Tuning an antibody against ketohydroxyglutarate aldolase

The target is ketohydroxyglutarate aldolase from Azospirillaceae: MPKITVNVLIADDKMDKFDEVIRACRRAGLQVEQEMPLTGTVTGLIESDVFDSLREIEGVSAVEVSRHIRTPPPIDQIQ

The starting antibody Fv, numbered sequentially along each chain: VH: EVQLVESGGGLVQPGGSLRLSCAASGFTLDDYGIHWVRQAPGKGLEWVASIYLDIDRISYADSVKGRFTISADTSKNTAYLQMNSLRAEDTAVYYCARDTDPGTSNNYNGAIAYWGQGTLVTVSS VL: DIQMTQSPSSLSASVGDRVTITCRASQSVGSLLAWYQQKPGSAPSLLIYSATNLQSGVPSRFSGSRSGTDFTLTISSLQPEDFATYYCQQYYPKPPWTFGQGTKVEIK

Predicted starting complex, target first:
């Protein structure tokens, strides 16, 4: 199954365990791309047929599908 | 080197109790999932219980809920399985096992990469 | 609960044979599936994680594949040390974490 980009929100009462919750998400197949500990958010890639499994993880309050990353302009474009 | 050594198996009567130990070396328990998996003689593998100390998560198979308790003592780097109200169907080799912890790595697998040698529990009159 | 149905329960094969073992999950587990090898008198050892990835030190004759909820372990050319029992296990992040019933690979 193709991987999709998701935003994972960490529950307020688990913010002191941010790194531990992210580790559990990795166990569930999340390929982490960016961590935002101040907002309790992490983004990453996961198979499209199991991204809902992240909601089973204690400390995950929400899982949202992100917009796709846009292709950057060709390198020779004028600034 | 990662090692897991189980102990505490033996012969016990139905309704009795045993406490299994899993002494870990080469890693600290705090950062890894620790699992108990059992195998009845001539049968397949059955997951029994898991503890994730980092997220304070404990889970049990339905067949052992209310009778078995998984725990850990980080000062001794040892996990335990307290088995109460034992039944004949609990007769098995009990393995202590550790998953592969991703830490910050995206080369994660939650599969069980490290296994002890097993300890035999026999529940018989 | 997610059931893992493994087949066949046993097979006989000769050294050099291609061997295929299948597991079916009763619902999607994504690629969160492992394969284990167990020799008599020994603990299981991990062969394949994430459905398709070889664990470090595992020979390249072992491979795993996924099609939906169907998973396959293949041994491309069976060696004498490969006569063992093989188990699949799903590790979808909701207990229980269930194993297939096992496949015993025996010498023909």
């Amino acid at each position: 199954m193709p991987k999709i980009t998701v935003n994972v929100l960490i529950a307020d009462d688990k913010m002191d365990k941010f790194d531990e919750v992210i580790r559990a998400c990795r166990r569930a197949g999340l390929q982490v791309e960016q961590e935002m500990p101040l907002t309790g958010t992490v983004t990453g890639l996961i198979e499209s047929d199991v991204f809902d499994s992240l909601r089973e993880i204690e400390g995950v309050s929400a899982v949202e599908v992100s917009r796709h990353i846009r292709t950057p302009p060709p390198i020779d474009q004028i600034q | 080197e990662v090692q897991l050594v189980e102990s505490g198996g033996g012969l016990v009567q139905p309704g009795g109790s045993l406490r299994l130990s899993c002494a870990a070396s080469g890693f600290t328990l705090d950062d890894y999932g620790i699992h108990w998996v059992r195998q009845a003689p001539g049968k397949g593998l059955e997951w029994v219980a898991s503890i994730y100390l980092d997220i304070d998560r404990i889970s049990y198979a339905d067949s052992v809920k209310g009778r078995f308790t998984i725990s850990a003592d980080t000062s001794k780097n040892t996990a335990y399985l307290q088995m109460n109200s034992l039944r004949a169907e609990d007769t098995a080799v009990y393995y202590c096992a550790r998953d592969t912890d991703p830490g910050t790595s995206n080369n994660y697998n939650g599969a069980i990469a490290y296994w002890g040698q097993g300890t035999l529990v026999t529940v018989s009159s | 609960d997610i059931q893992m149905t493994q087949s066949p329960s046993s097979l006989s094969a000769s050294v050099g044979d291609r061997v295929t073992i299948t597991c079916r999950a009763s619902q999607s587990v994504g690629s969160l599936l492992a394969w284990y090898q167990q020799k008599p008198g020994s603990a299981p050892s991990l062969l394949i994680y994430s459905a398709t990835n070889l664990q470090s030190g595992v020979p390249s004759r072992f491979s795993g594949s996924r099609s939906g909820t169907d998973f396959t372990l293949t041994i491309s050319s069976l060696q004498p040390e490969d006569f063992a029992t093989y188990y699949c296990q799903q590790y979808y992040p909701k207990p229980p974490w269930t194993f297939g019933q096992g496949t015993k690979v025996e010498i023909k």

All structures and binding effects here are computed, and none has been tested experimentally.

Design 1. With heavy-chain p.Tyr108Ala and light-chain p.Ser28Val, the antibody is probably a stronger binder than the start. In CDR-H3, Tyr108 lies against target Arg26 and Arg27, while alanine reaches only Arg26. In CDR-L1, valine trades serine's hydrogen bond to target Asp49 for packing. Elsewhere, heavy-chain Arg57 gains a hydrogen bond to the backbone of target Glu56, and heavy-chain Asp31 lets go of target Arg23. These exchanges don't clearly explain the gain. Both mutations carry forward into the current lead.

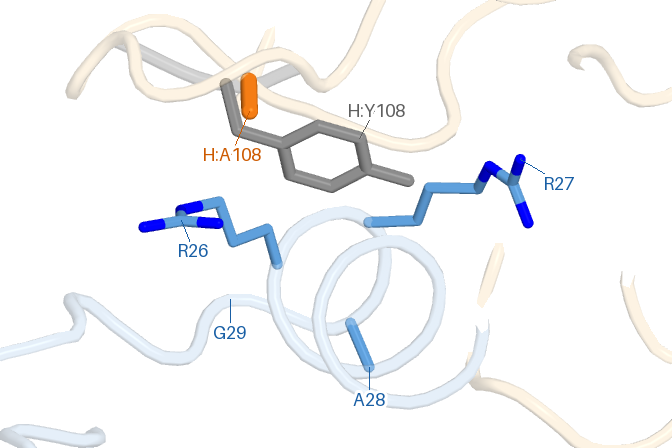
Heavy-chain p.Tyr108Ala near target Arg26 and Arg27, with the old side chain gray, the new one orange and target residues blue. Here and below, any dashes link polar atoms that lie close in one sampled model; the text follows the consensus of the predictions, so the two can differ.

Design 2. If heavy-chain p.Asp54Glu and p.Gly110Tyr go ahead, the current lead is expected to remain much the better binder. Asp54, in CDR-H2, forms salt bridges with target Arg23 and Arg27, and Gly110, in CDR-H3, shares a backbone hydrogen bond with that same Arg27. The variant cannot be placed reliably on the target. A longer acid or a bulky ring might disturb this arginine site, but their effects can't be separated.

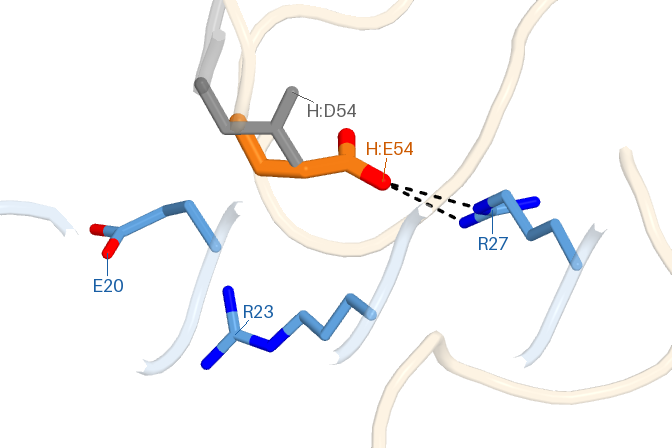
Heavy-chain p.Asp54Glu with target Glu20, Arg23 and Arg27.

Design 3. Heavy-chain p.Ser105Lys with light-chain p.Ser31Thr: predicted binding deteriorates sharply versus the current lead. Ser105 only grazes target Arg26, whereas Ser31 hydrogen-bonds to target Glu47 through both backbone and side chain. No dependable pose emerges. Lysine could bring repulsion near the arginine, or threonine's extra methyl could upset the hydrogen-bond geometry.

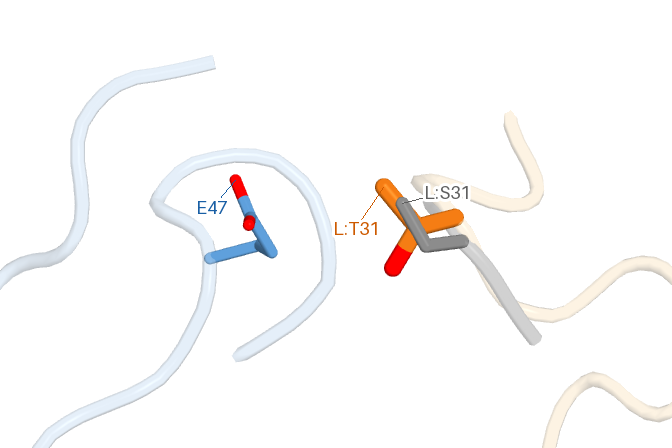
Light-chain p.Ser31Thr beside target Glu47.

Design 4. For light-chain p.Val29Gly and p.Leu32Asp, the predicted effect on binding is strongly unfavorable. In the current lead, these CDR-L1 residues brush target Val50 and rest on target Ala28, respectively. The variant's position on the target is uncertain. Glycine may loosen the loop, and aspartate would put a charge against a nonpolar methyl group.

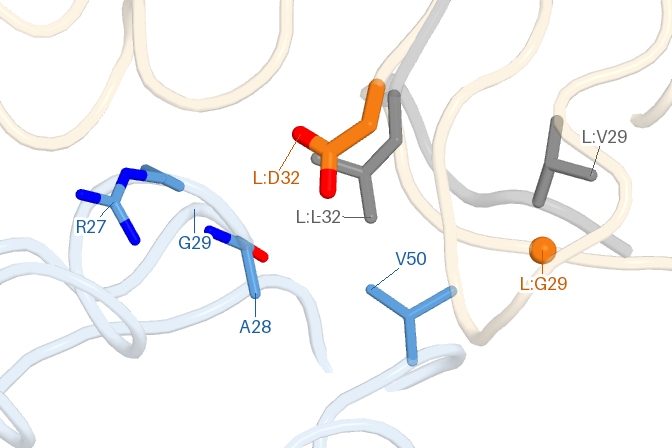
Light-chain p.Leu32Asp and p.Val29Gly, laid onto the earlier pose, near target Ala28 and Val50.

Design 5. Versus the current lead, the light-chain p.Pro93Ala and p.Lys94Asn variant is probably a far weaker binder. In CDR-L3, Pro93 sits against target Ala28 and Ser53, and Lys94 against target Glu56. Alanine instead makes a backbone hydrogen bond with target Arg27, while asparagine finds no lasting partner. The antibody shifts, and heavy-chain Asp56 loses its salt bridge to target Lys17. The original pair may help hold the pose.

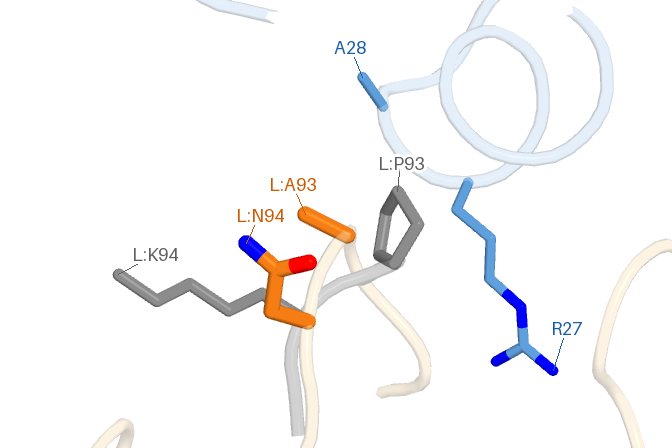
Light-chain p.Pro93Ala and p.Lys94Asn near target Arg27 and Ala28, with the old binder laid onto the new pose.

Design 6. If light-chain p.Leu32Ile goes in, the current lead should stay well ahead in predicted binding. Both isomers contact target Ala28, so the visible losses lie elsewhere: heavy-chain Asp54, Arg57 and Gly110 give up contacts with target Glu20, Glu56 and Arg27, respectively. Isoleucine branches right next to the backbone, which may change how the antibody seats itself even though the chemistry is so similar.

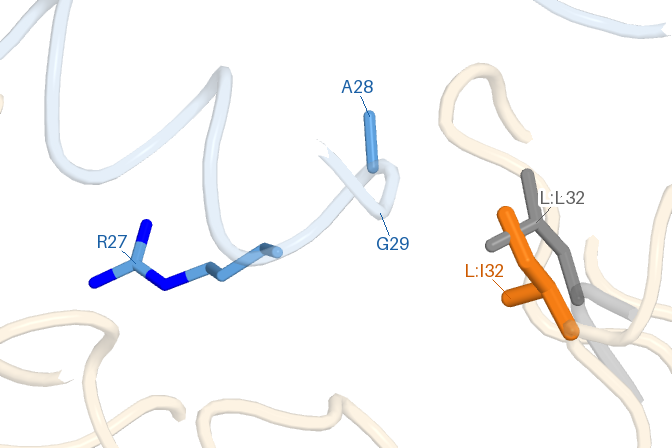
Light-chain p.Leu32Ile with target Arg27, Ala28 and Gly29.

Design 7. Light-chain p.Ser31Arg: modeled binding deteriorates versus the current lead. Arginine makes a salt bridge with target Glu47, replacing serine's hydrogen bonds. Meanwhile, heavy-chain Asp56 loses target Lys17, and heavy-chain Arg57 loses target Glu56. Alongside the threonine in design 3, this suggests that serine's compact fit matters more here than complementary charge.

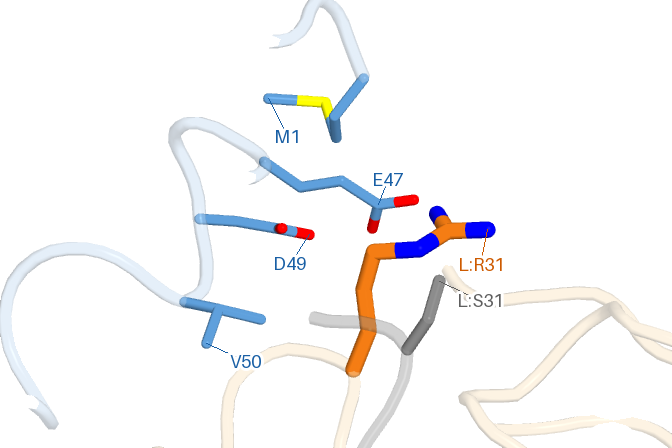
Light-chain p.Ser31Arg near target Glu47, Asp49 and Val50.

Design 8. For heavy-chain p.Tyr52Leu and p.Gly110Gln, the predicted effect on binding is favorable. Leucine takes over tyrosine's packing against target Arg27, and glutamine hydrogen-bonds to that arginine where glycine offered only backbone. CDR-H2 also resettles: Ile55 moves from target Glu20 to Arg23 and Ala24, while heavy-chain Asp56 loses target Lys17. Leucine plausibly suits arginine's hydrocarbon stem and glutamine its polar groups, though neither is tested alone. Both join the current lead.

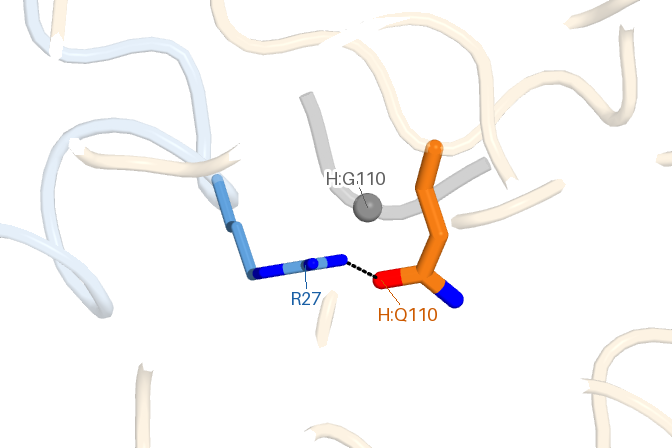
Heavy-chain p.Gly110Gln beside target Arg27.

Design 9. The heavy-chain p.Asp54Thr and p.Thr104Asp variant is probably a weaker binder than the current lead. Asp54 now has a backbone hydrogen bond to target Arg23 and a salt bridge to target Arg27, but threonine merely skims target Glu20 and Arg23. In CDR-H3, Asp104 turns a packing contact with target Arg23 into a salt bridge. Apparently, moving the negative charge there doesn't make up for the loss.

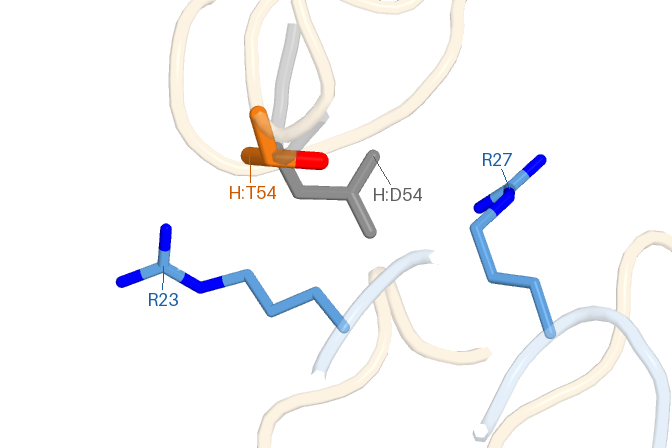
Heavy-chain p.Asp54Thr with target Arg23 and Arg27.

Design 10. If heavy-chain p.Asp54Phe and p.Gly103Arg go ahead, the current lead is predicted to remain the better binder by far. Phenylalanine spreads across target Glu20, Arg23, Ala24 and Arg27 but cannot form aspartate's salt bridge, and heavy-chain Leu52 and Ile55 both come off target Arg27. Arg103 gives up glycine's backbone hydrogen bond to target Arg26 and sits at the edge of the similarly charged target Arg23. Broad packing seems a poor trade for these polar contacts.

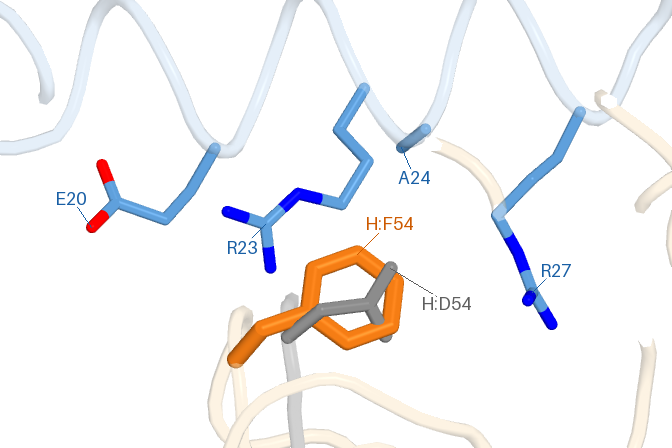
Heavy-chain p.Asp54Phe near target Glu20, Arg23, Ala24 and Arg27, with the old binder laid onto the new pose.

Design 11. Heavy-chain p.Pro102Lys with light-chain p.Leu32Phe: predicted binding holds about steady. Pro102 has only a glancing contact with target Arg27, and lysine makes no consistent one. Phe32 covers target Ala28, Gly29 and Val50, where leucine now just reaches Ala28. However, heavy-chain Gly103, Thr104 and Ala108 lose contacts with target Arg23 or Arg26. Gains and losses may cancel, and the current lead is unchanged.

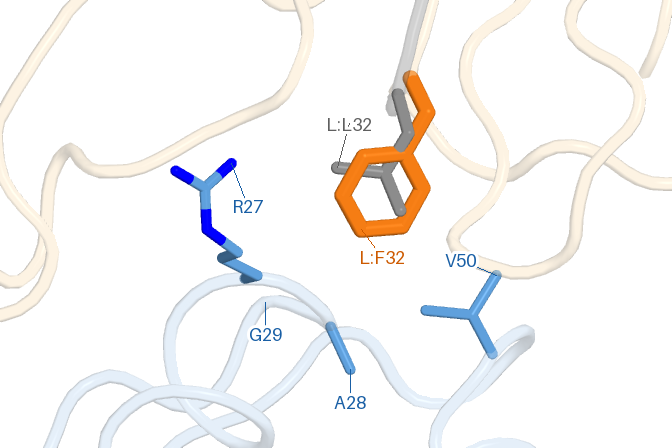
Light-chain p.Leu32Phe with target Ala28, Gly29 and Val50.

Design 12. For heavy-chain p.Ile55Tyr and p.Arg57Lys, the predicted effect on binding is unfavorable. Ile55 nestles against target Arg23, Ala24 and Arg27. Tyrosine keeps Ala24 but leaves both arginines for target Glu20, Val21 and Ile57, adding a hydrogen bond to the backbone of target Glu58. Lys57 forms a salt bridge with that glutamate, which Arg57 scarcely reaches. The new contacts look attractive, so leaving the arginines may be the cost.

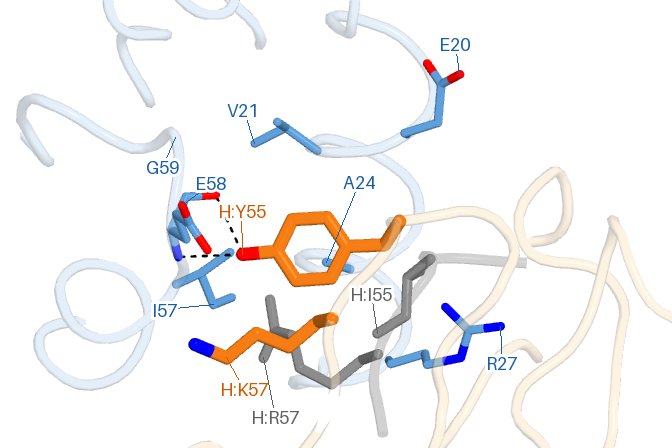
Heavy-chain p.Ile55Tyr and p.Arg57Lys near target Glu20, Ala24, Arg27 and Glu58.

Design 13. Versus the current lead, the light-chain p.Pro93Phe variant is probably the stronger binder. Phenylalanine keeps proline's contacts with target Ala28 and Ser53 and extends to target Glu56, while neighboring light-chain Lys94 gains a salt bridge to that glutamate. The large ring seems to span these helical residues better, perhaps also positioning the lysine. This mutation acts alone, so it earns the credit and enters the current lead.

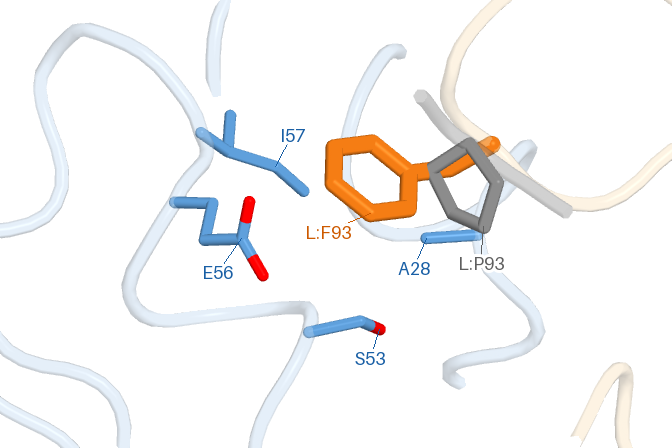
Light-chain p.Pro93Phe with target Ala28, Ser53 and Glu56.

Design 14. If light-chain p.Gly30His and p.Phe93Leu go in, the current lead is expected to bind much better than the variant. Gly30 lightly contacts target Glu47, Asp49 and Val50, whereas histidine presses against the latter two and hydrogen-bonds to Asp49. But light-chain Val28 loses target Asp49, and light-chain Ser31 loses its backbone bond to target Glu47. Leu93 retains target Ser53 and Glu56 while dropping Ala28. Crowding in CDR-L1 or the missing ring could be responsible.

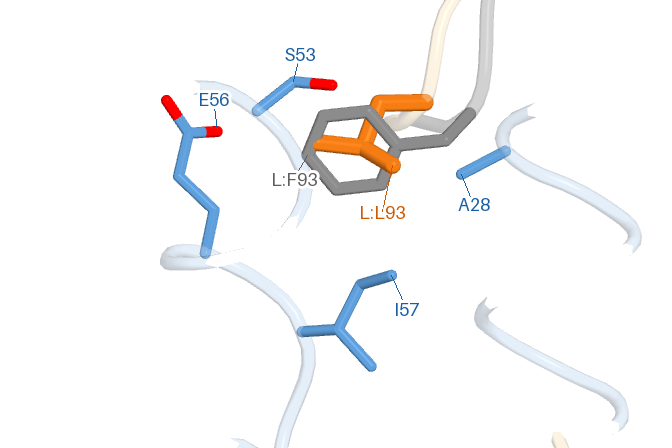
Light-chain p.Phe93Leu with target Ala28, Ser53 and Glu56.

Design 15. Heavy-chain p.Gly103Tyr with light-chain p.Phe93Ala: predicted binding falls far below the current lead's. Tyr103 firms up glycine's marginal contacts with target Arg23 and Arg26. Ala93 keeps target Ala28 and gains a backbone hydrogen bond with target Arg27, but no longer reaches target Ser53 or Glu56. Heavy-chain Asp54 and Ile55 also lose their hold on target Arg27. As in design 5, alanine may be too small here, though it is again one of two mutations.

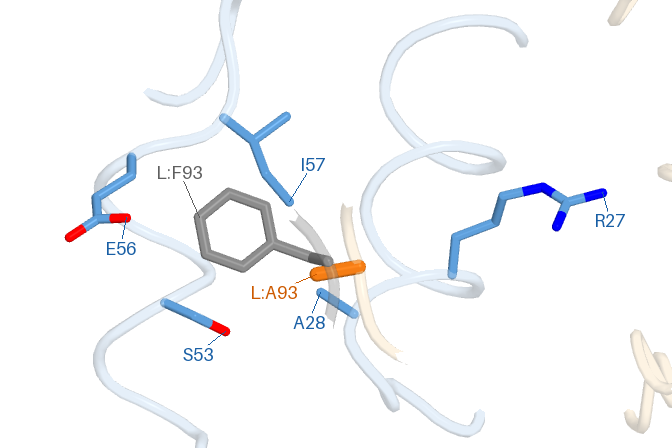
Light-chain p.Phe93Ala near target Arg27, Ala28, Ser53 and Glu56.

Design 16. For heavy-chain p.Asp54Tyr, the predicted effect on binding is strongly unfavorable. Tyrosine preserves the backbone hydrogen bond to target Arg23 and leans against that residue, but offers target Arg27 only a hydrogen bond in place of a salt bridge. Heavy-chain Ile55 also slips off that arginine. With no second mutation involved, the result suggests that a neutral ring cannot stand in for the small acid.

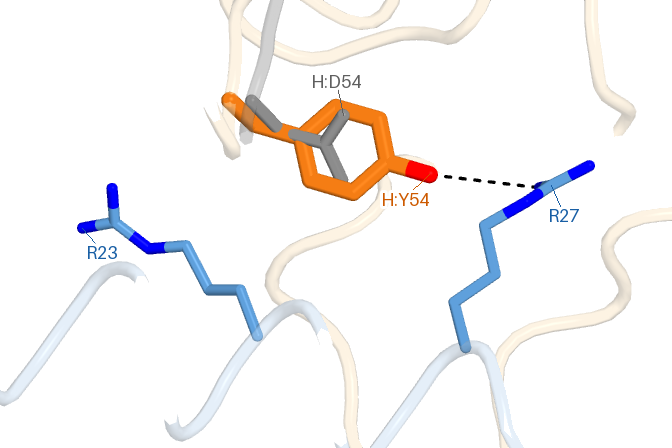
Heavy-chain p.Asp54Tyr with target Arg23 and Arg27.

Design 17. The heavy-chain p.Thr104Ser and p.Asn106Gly variant probably binds about as well as the current lead. Neither threonine nor serine at 104 holds a stable contact in this background. Asn106 lies along target Gln31 and Val32, hydrogen-bonding to the latter's backbone, while glycine only hovers near them. Those strand contacts therefore look dispensable, at least in this pairing. The current lead stays as it is.

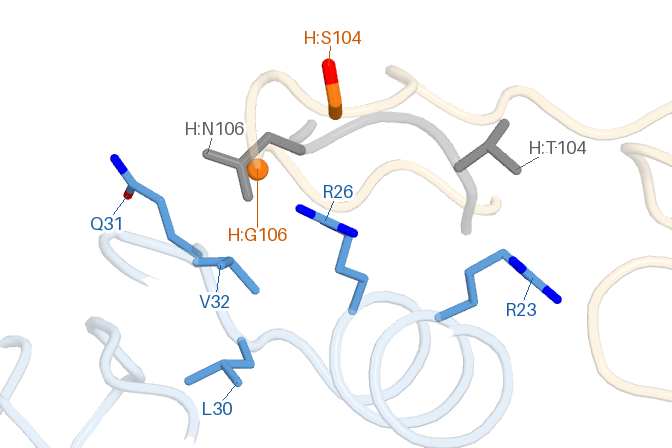
Heavy-chain p.Asn106Gly and p.Thr104Ser near target Arg26, Gln31 and Val32.

Design 18. If heavy-chain p.Asp54Gln goes ahead, the current lead is predicted to remain much the better binder. Glutamine rests on target Arg23 but loses both the backbone hydrogen bond there and the salt bridge to target Arg27. The pose shifts, and heavy-chain Ile55 again leaves that arginine. Polarity alone appears insufficient, and since glutamate also fares badly in design 2, albeit in a pair, length may matter as well as charge.

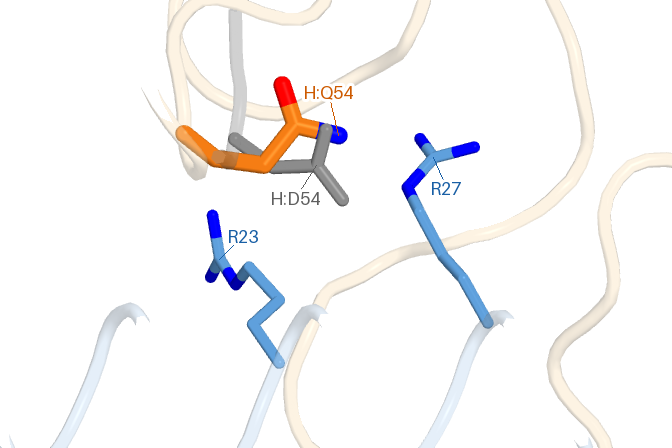
Heavy-chain p.Asp54Gln with target Arg23 and Arg27.

The best overall is design 13, which has a confidently modeled interface and is predicted to bind far better than the start. It carries heavy-chain p.Tyr52Leu, p.Tyr108Ala and p.Gly110Gln, plus light-chain p.Ser28Val and p.Pro93Phe.

Its sequence is: VH: EVQLVESGGGLVQPGGSLRLSCAASGFTLDDYGIHWVRQAPGKGLEWVASILLDIDRISYADSVKGRFTISADTSKNTAYLQMNSLRAEDTAVYYCARDTDPGTSNNANQAIAYWGQGTLVTVSS VL: DIQMTQSPSSLSASVGDRVTITCRASQVVGSLLAWYQQKPGSAPSLLIYSATNLQSGVPSRFSGSRSGTDFTLTISSLQPEDFATYYCQQYYFKPPWTFGQGTKVEIK

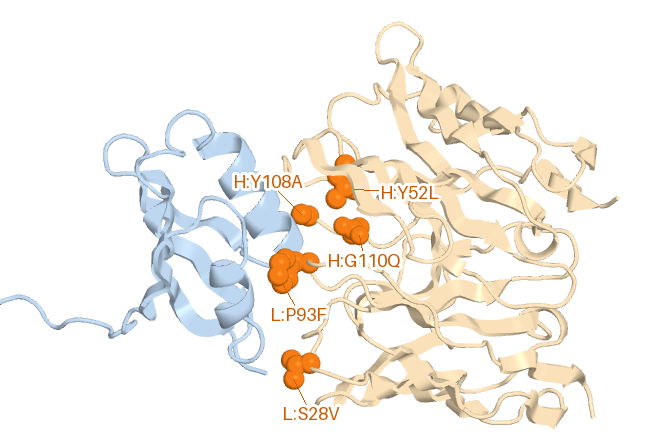
The whole final complex, with the target pale blue, the binder pale orange and side chains that differ from the start as orange spheres.

So what does this target want? The predictions favor surrounding target Arg27 with heavy-chain residues: acids at Asp54 and Asp99, aliphatic packing from Leu52 and Ile55, and a hydrogen bond from Gln110. Asp54 has the strongest support, since every design that replaces it does worse.

On the light chain, they favor a large ring at position 93 across target Ala28, Ser53 and Glu56, with Lys94 pairing with that glutamate. Small, polar Ser31 suits target Glu47, and framework Arg66, never varied here, bridges target Glu47 and Asp49. Position 32 works with leucine and possibly phenylalanine, while heavy-chain positions 104 and 106 look more forgiving.

The models argue against neutral replacements for heavy-chain Asp54, isoleucine at light-chain 32, arginine at light-chain 31 and, more tentatively, shrinking light-chain Phe93. A new salt bridge or extra packing often fails to improve predicted binding when it displaces the contacts already holding the antibody in place.